Designing a minibinder for a DUF1653 protein

The target is a DUF1653 domain-containing protein from Bacillaceae: MEGRIIVKRGEFYKHFKGNTYQVMGLALDSESKEVMVIYKSFKDEITWVRPYSEFTDVHPEHNVKRFKKVEVTE

The starting binder has 92 residues: SESEIERYARALGIVFQALADVSPENFEEFIKDYSKEAQEAAREIKNNRPKYFRPMKAPRPDGSPAQVLLFLLSDKEFDILGAFVKLLAKLQ

Predicted starting complex, target first:
Amino acid sequence: MEGRIIVKRGEFYKHFKGNTYQVMGLALDSESKEVMVIYKSFKDEITWVRPYSEFTDVHPEHNVKRFKKVEVTE
Amino acid sequence: SESEIERYARALGIVFQALADVSPENFEEFIKDYSKEAQEAAREIKNNRPKYFRPMKAPRPDGSPAQVLLFLLSDKEFDILGAFVKLLAKLQ
């Protein structure tokens, strides 16, 4: 498989608790070499990072997708 | 286990960091034994770093800081550069 990116820069995702984020892209953690997703809070402009596997998982306690892709019209 | 996207991104980031560590005067000697396609990808990355990559800091969900290399690649650029860079990483 030619490494197609399924979480892409510019896409919007809604966290299961309700907040919306815009993905800035994938990243490499400089120390651990983990592949990360960089995402920016729509509400307060804070930029966060978390492992790609966790960004795309089913939340283990709440049993729902941690983030769902959404469409945001300007 | 790790997805294919993660393997490509990791290989790309590792090779980028290795290429960044090679001094300018030694760069062509460093890449000369790779394929022509891999050499062209390496030169493109080396010469156009801000187009493709951005060093930055951001907090993890627990608040601890991370230093990361953000990829600025389109899907198409990621596929093209990642395939060549993954080959370079495998050969090292």

The site centres on the target's strands, around Met24 to Val35, Ile38 and Ile46 to Arg50, with Ile6, Lys8, Arg9 and Tyr52 alongside. The binder meets it with two strands and parts of two helices. All structures and binding effects here are computed, and none has been measured. Each mutant is compared with the working design, the best so far, and mutations always refer to the binder.

Would the binder bind better or worse after P59M and V68H? Pro59 rests on the target's Trp48 and pairs backbones with Val49, while Val68 lies against Ala27, Leu28 and Asp29. Far worse, the prediction says. The binder shifts, His68 takes over Gln67's hydrogen bonds to target Ser30, and Arg60 loses its salt bridge to target Asp29. Histidine may fit poorly where valine sat.

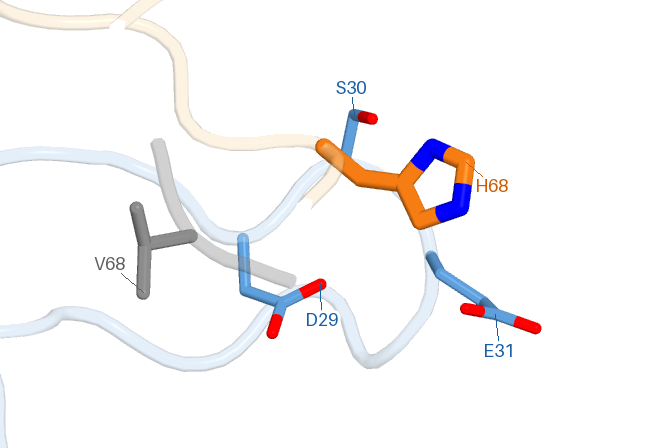
V68H near target Asp29, Ser30 and Glu31, with the old binder laid onto the new pose, the old side chain gray, the new one orange and target residues blue. Here and below, any dashes link polar atoms that lie close in one sampled model; only those that persist from model to model count as bonds in the text.

What do V68E and F71T do to affinity? Besides the valine, they replace a ring that covers the target's Leu26 and Leu28. They lower it sharply in the model, leaving no reliable placement. Burying a charge and removing a greasy ring could each be costly.

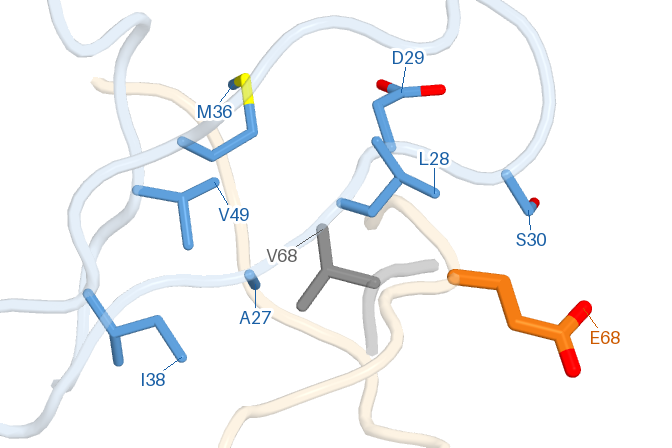
V68E among target Ala27, Asp29, Ile38 and Val49.

Which binds more tightly, the working design or a mutant with R60Y and P61L? Arg60 pairs with the target's Asp29, and Pro61 touches its Arg50. The working design is predicted to, by far. The mutant has no dependable binding position, perhaps because tyrosine cannot replace the salt bridge.

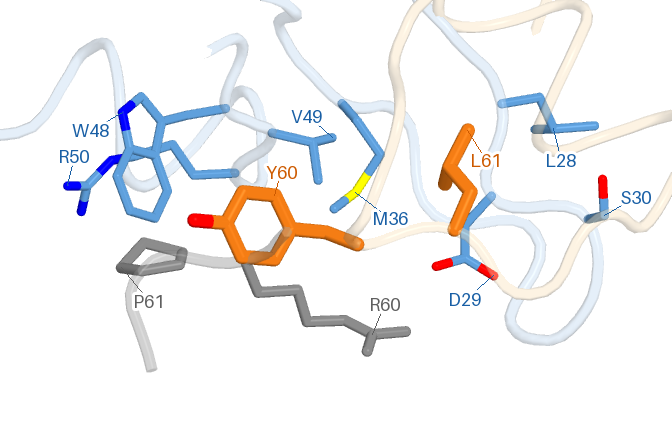
R60Y and P61L overlaid on the earlier pose, near target Asp29 and Arg50.

Would binding be better or worse after R60G and L72R, which remove that same arginine and a leucine touching the target's Arg9? Much worse is the expectation, with no clear docking. The salt bridge is again impossible, and Arg72 would put like charges together.

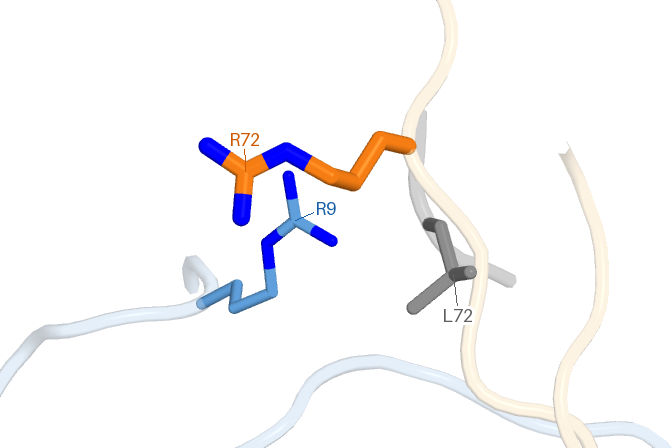
L72R overlaid on the earlier pose, beside target Arg9.

How do I5K and F71Q affect affinity? Ile5 leans on the target's Ile6, and Phe71 on Leu26 and Leu28. Predicted affinity falls steeply, and the binder's placement becomes uncertain. Both mutations make a hydrophobic contact polar, so either could be responsible.

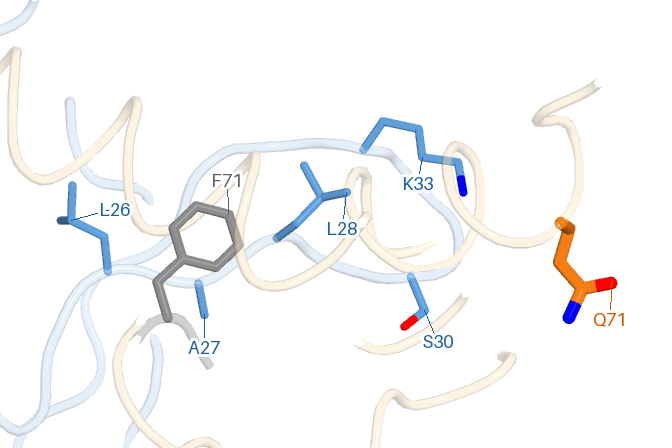
F71Q overlaid on the earlier pose, near target Leu26 and Leu28.

Does the working design or an R10D, V68F mutant hold more tightly? Arg10 lies on the target's Leu28 and hydrogen-bonds to the Lys33 backbone, and Val68 contacts Ala27 to Asp29. The working design is computed to be far tighter. Asp10 makes no lasting contact, probably lacking arginine's reach. Phe68 keeps Ala27 but trades Leu28 and Asp29 for Ile38 and Val49.

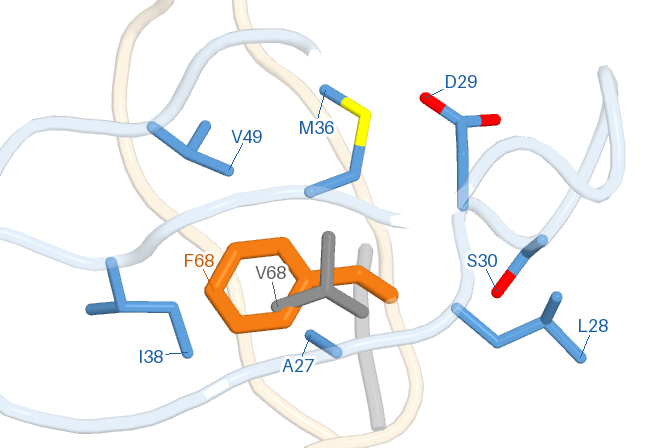
V68F among target Ala27, Ile38 and Val49.

Would the binder bind better or worse after P61A and F84K? Pro61 touches the target's Arg50, while Phe84 has no regular contact with the target. Better, by prediction, and this becomes the working design. Ala61 forms a backbone hydrogen bond with target Val49, plausibly using the amide hydrogen that proline lacks. Binder Ile5 also gains Tyr52, and Arg10 gains Val35. Lys84 stays off the interface, but its contribution cannot be separated out.

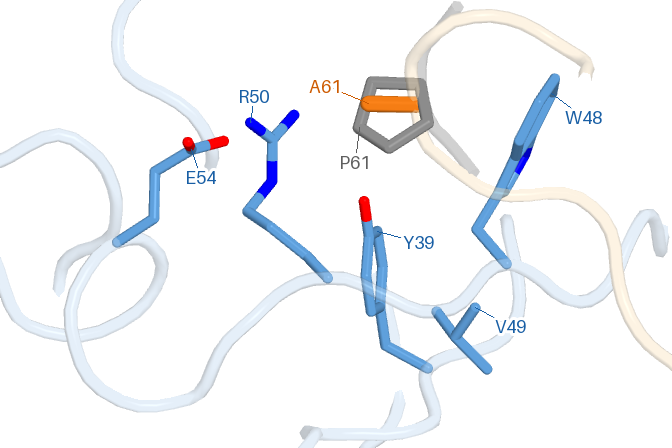
P61A beside target Val49 and Arg50.

What happens to affinity with L69Y and F71K? Leu69 pairs backbones with the target's Leu28, and Phe71 now covers Leu26, Ala27 and Leu28. It drops greatly in the model. The backbone bonds survive and Tyr69 reaches Ser30, but Lys71 touches only Leu26, and Arg10 loses Lys33 and Val35. Strand pairing seems insufficient without the side-chain packing around it.

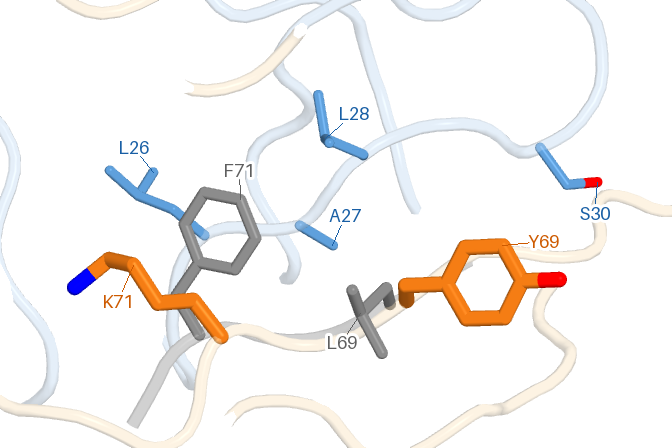
L69Y and F71K along target Leu26 to Ser30.

Which is tighter, the working design or a mutant carrying Y8Q and L69I? Tyr8 makes no sustained target contact, and Leu69 has its backbone bond to Leu28. The mutant is predicted to be, so both mutations carry forward. Ile69 keeps that bond, Gln8 stays clear of the target, and binder Gln17 gains a hydrogen bond to the Ser30 backbone, though some packing elsewhere goes. Isoleucine's preference for strands may help, but the contacts do not settle the cause.

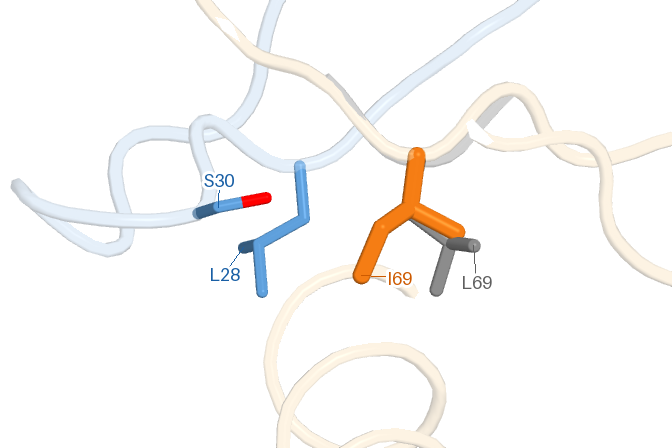
L69I near target Leu28 and Ser30.

Is binding better or worse after V22S and F78L, at positions that do not consistently touch the target? Worse, the model suggests. Leu78 only grazes target Leu26, and Arg10 slips off Leu28. The contacts explain little, though smaller side chains might loosen the binder's own fold.

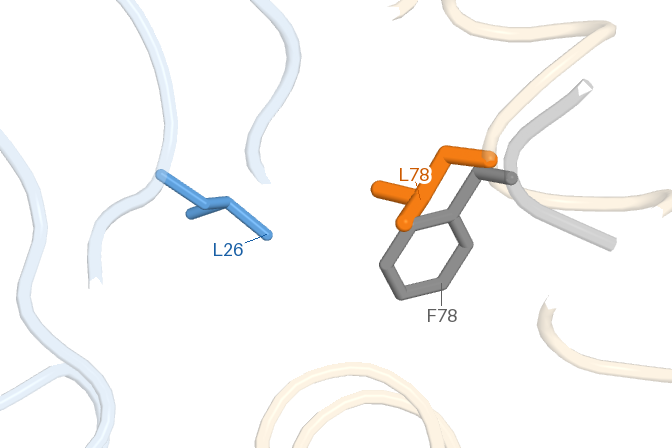
F78L near target Leu26.

What do L70E and F71L do to affinity? Leu70 sits against the target's Gly25 and Ile38, next to Phe71 on Leu26 to Leu28. They are expected to lower it. Glu70 keeps only Ile38, both Leu71 and Arg10 lose Leu28, and Gln17's hydrogen bonds to the target vanish. Leucine may be too small for the ring's job, and glutamate too polar for its surroundings.

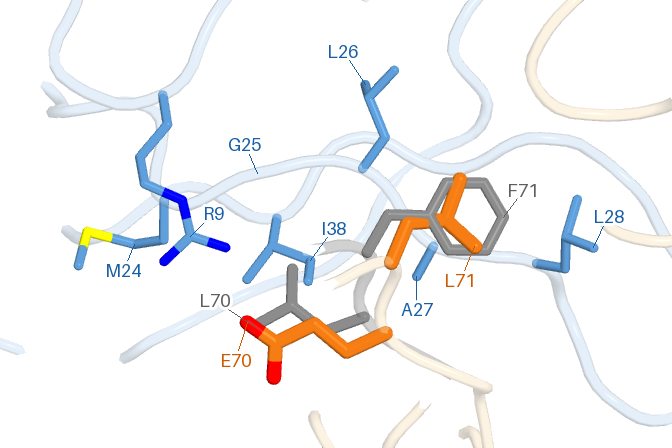
L70E and F71L near target Gly25, Leu26, Leu28 and Ile38.

Between the working design and an I5E, F78L mutant, which binds more tightly? Ile5 now contacts the target's Ile6 and Tyr52, while Phe78 has no stable contact. The working design, by a wide predicted margin. The binder moves, putting Glu5 against target Thr56 and pulling Ala9 off Val35. The isoleucine may help anchor the first helix, although F78L could share the blame.

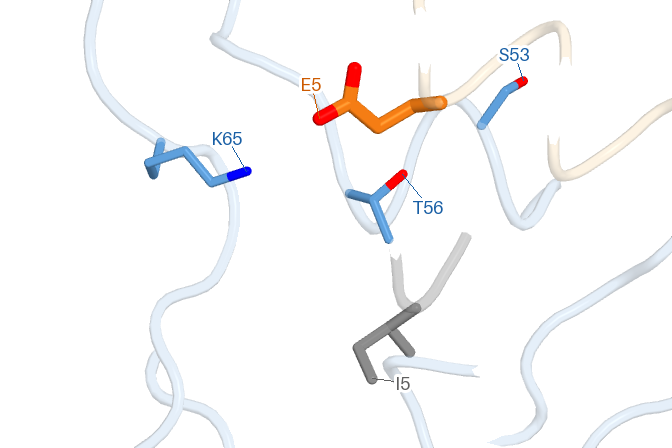
I5E near target Ser53 and Thr56, with the old binder laid onto the new pose.

Would the binder hold on better or worse after A58G and A66S? Ala58 rests on the target's Val49, and Ala66 just brushes Asp29 and Val49. Far worse in the prediction, with no convincing complex. Small as these mutations are, they may disturb a close fit between the binder's strands and the target.

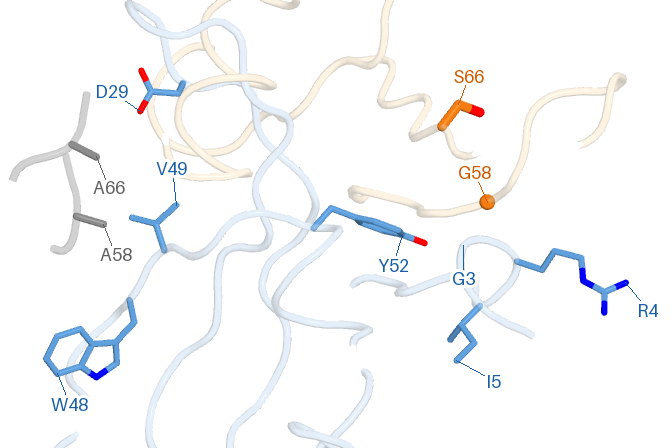
A58G and A66S overlaid on the earlier pose, near target Asp29 and Val49.

How does affinity respond to A9L and P59I? Ala9 touches the target's Val35, and Pro59 its Trp48 and Val49. Predicted affinity holds about steady, and the working design stays. Leu9 keeps Val35, while Ile59 adds packing on Ile46 and a backbone bond to Thr47. Losing Gln17's bond to Ser30 and Asp75's packing on Lys8 may offset those gains.

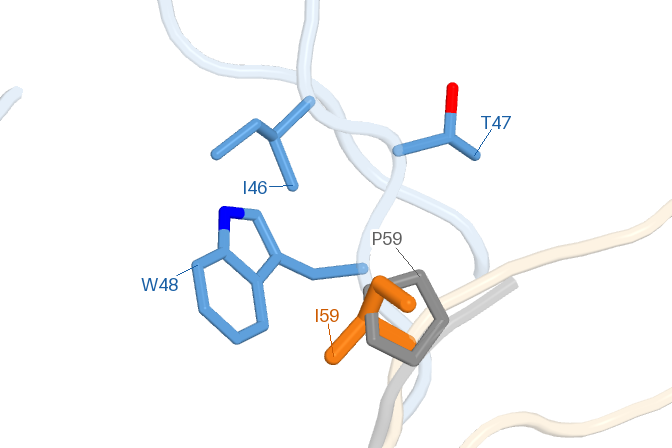
P59I beside target Ile46, Thr47 and Trp48.

Which grips more tightly, the working design or one with R10Q and P59D? Arg10 spans the target's Leu28, Val35 and Lys33 backbone, and Pro59 lies on Trp48. The working design, as modelled. Gln10 keeps Lys33 and Val35 but misses Leu28, while Asp59 keeps Trp48 and adds a backbone bond to Thr47. The shorter reach at 10 or the charge beside tryptophan may outweigh that bond.

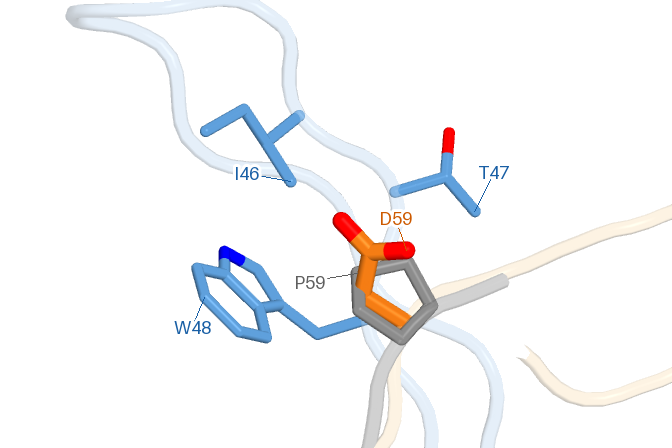
P59D beside target Ile46, Thr47 and Trp48.

Would the binder do better or worse with A66N and L72R? Ala66 lightly touches the target's Asp29 and Val49, as Leu72 does Arg9. Much worse, by computation, with no trustworthy placement. Asparagine may crowd position 66, and Arg72 again risks repelling Arg9.

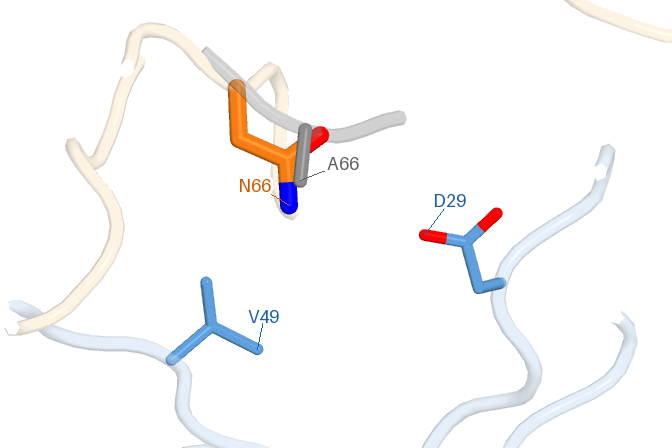
A66N near target Asp29 and Val49.

What do A58L and Q67P do to affinity? Ala58 meets the target's Val49, and Gln67's backbone hydrogen-bonds to Ser30. They cut predicted affinity heavily, and no clear binding mode remains. Proline cannot donate a backbone hydrogen bond, and leucine may not fit at 58.

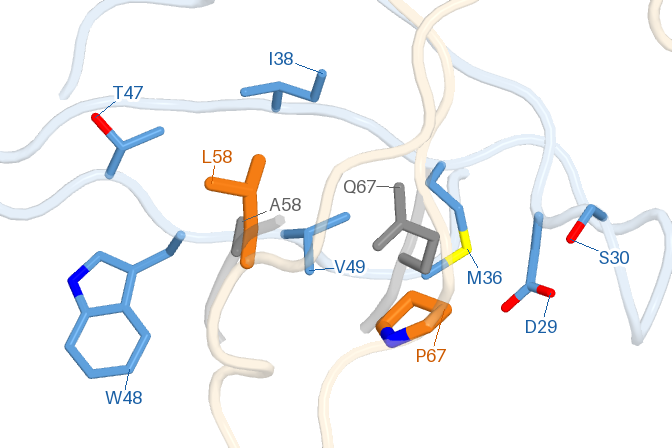
A58L and Q67P near target Ser30, Thr47 and Val49.

Does the working design or a Q17F, A42R mutant bind more tightly? Gln17 hydrogen-bonds to the target's Lys33 and Ser30 backbone, while Ala42 makes no steady contact. The working design is expected to, by far. The mutant's position is unresolved. Phenylalanine cannot make glutamine's bonds, and Arg42 might disturb the binder's fold.

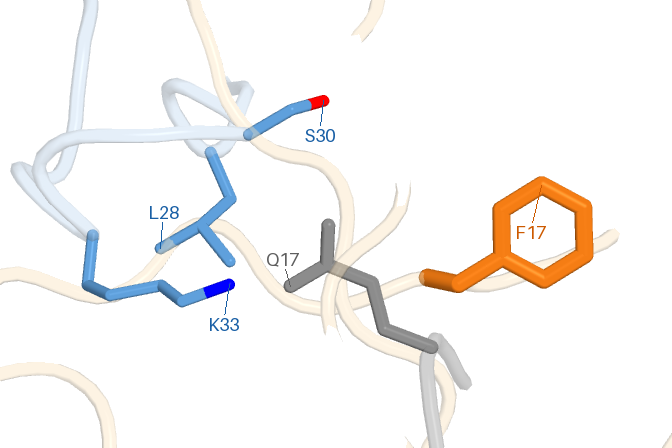
Q17F overlaid on the earlier pose, near target Leu28, Ser30 and Lys33.

The best design overall carries Y8Q, P61A, L69I and F84K, and is predicted to bind better than the start, with a confidently modelled interface: SESEIERQARALGIVFQALADVSPENFEEFIKDYSKEAQEAAREIKNNRPKYFRPMKAPRADGSPAQVILFLLSDKEFDILGAKVKLLAKLQ

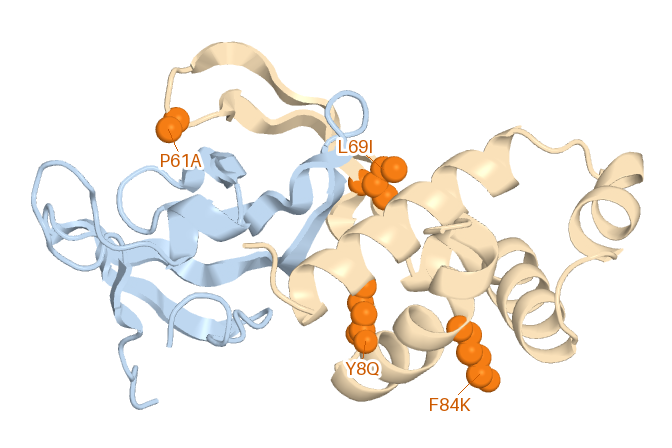
The final complex, with the target pale blue, the binder pale orange and side chains that differ from the start as orange spheres.

What does this target want from a binder? Mutations came in pairs, so preferences at single positions are inferences. The predictions favor backbone pairing from binder positions 59, 67, 69 and 71 to target Val49, Ser30, Leu28 and Leu26. Around that pairing they favor hydrophobic side chains: a compact valine at 68, leucine at 70 over Gly25 and Ile38, phenylalanine at 71 across Leu26 to Leu28, and isoleucine at 5 against Ile6 and Tyr52. The favored polar contacts are binder Arg60 with Asp29, Arg10 with the Lys33 backbone, and Gln17 with Ser30 and Lys33. Binder Asp75 also keeps its salt bridge to Lys8, though it was never varied.

The predictions prefer alanine at 58 and 66, accept alanine at 61 and isoleucine at 69, and leave room for larger hydrophobic residues at 9 and 59. They argue against charges at 5, 68, 70 and 71, arginine at 72, proline at 67, and shrinking Arg10 or Phe78.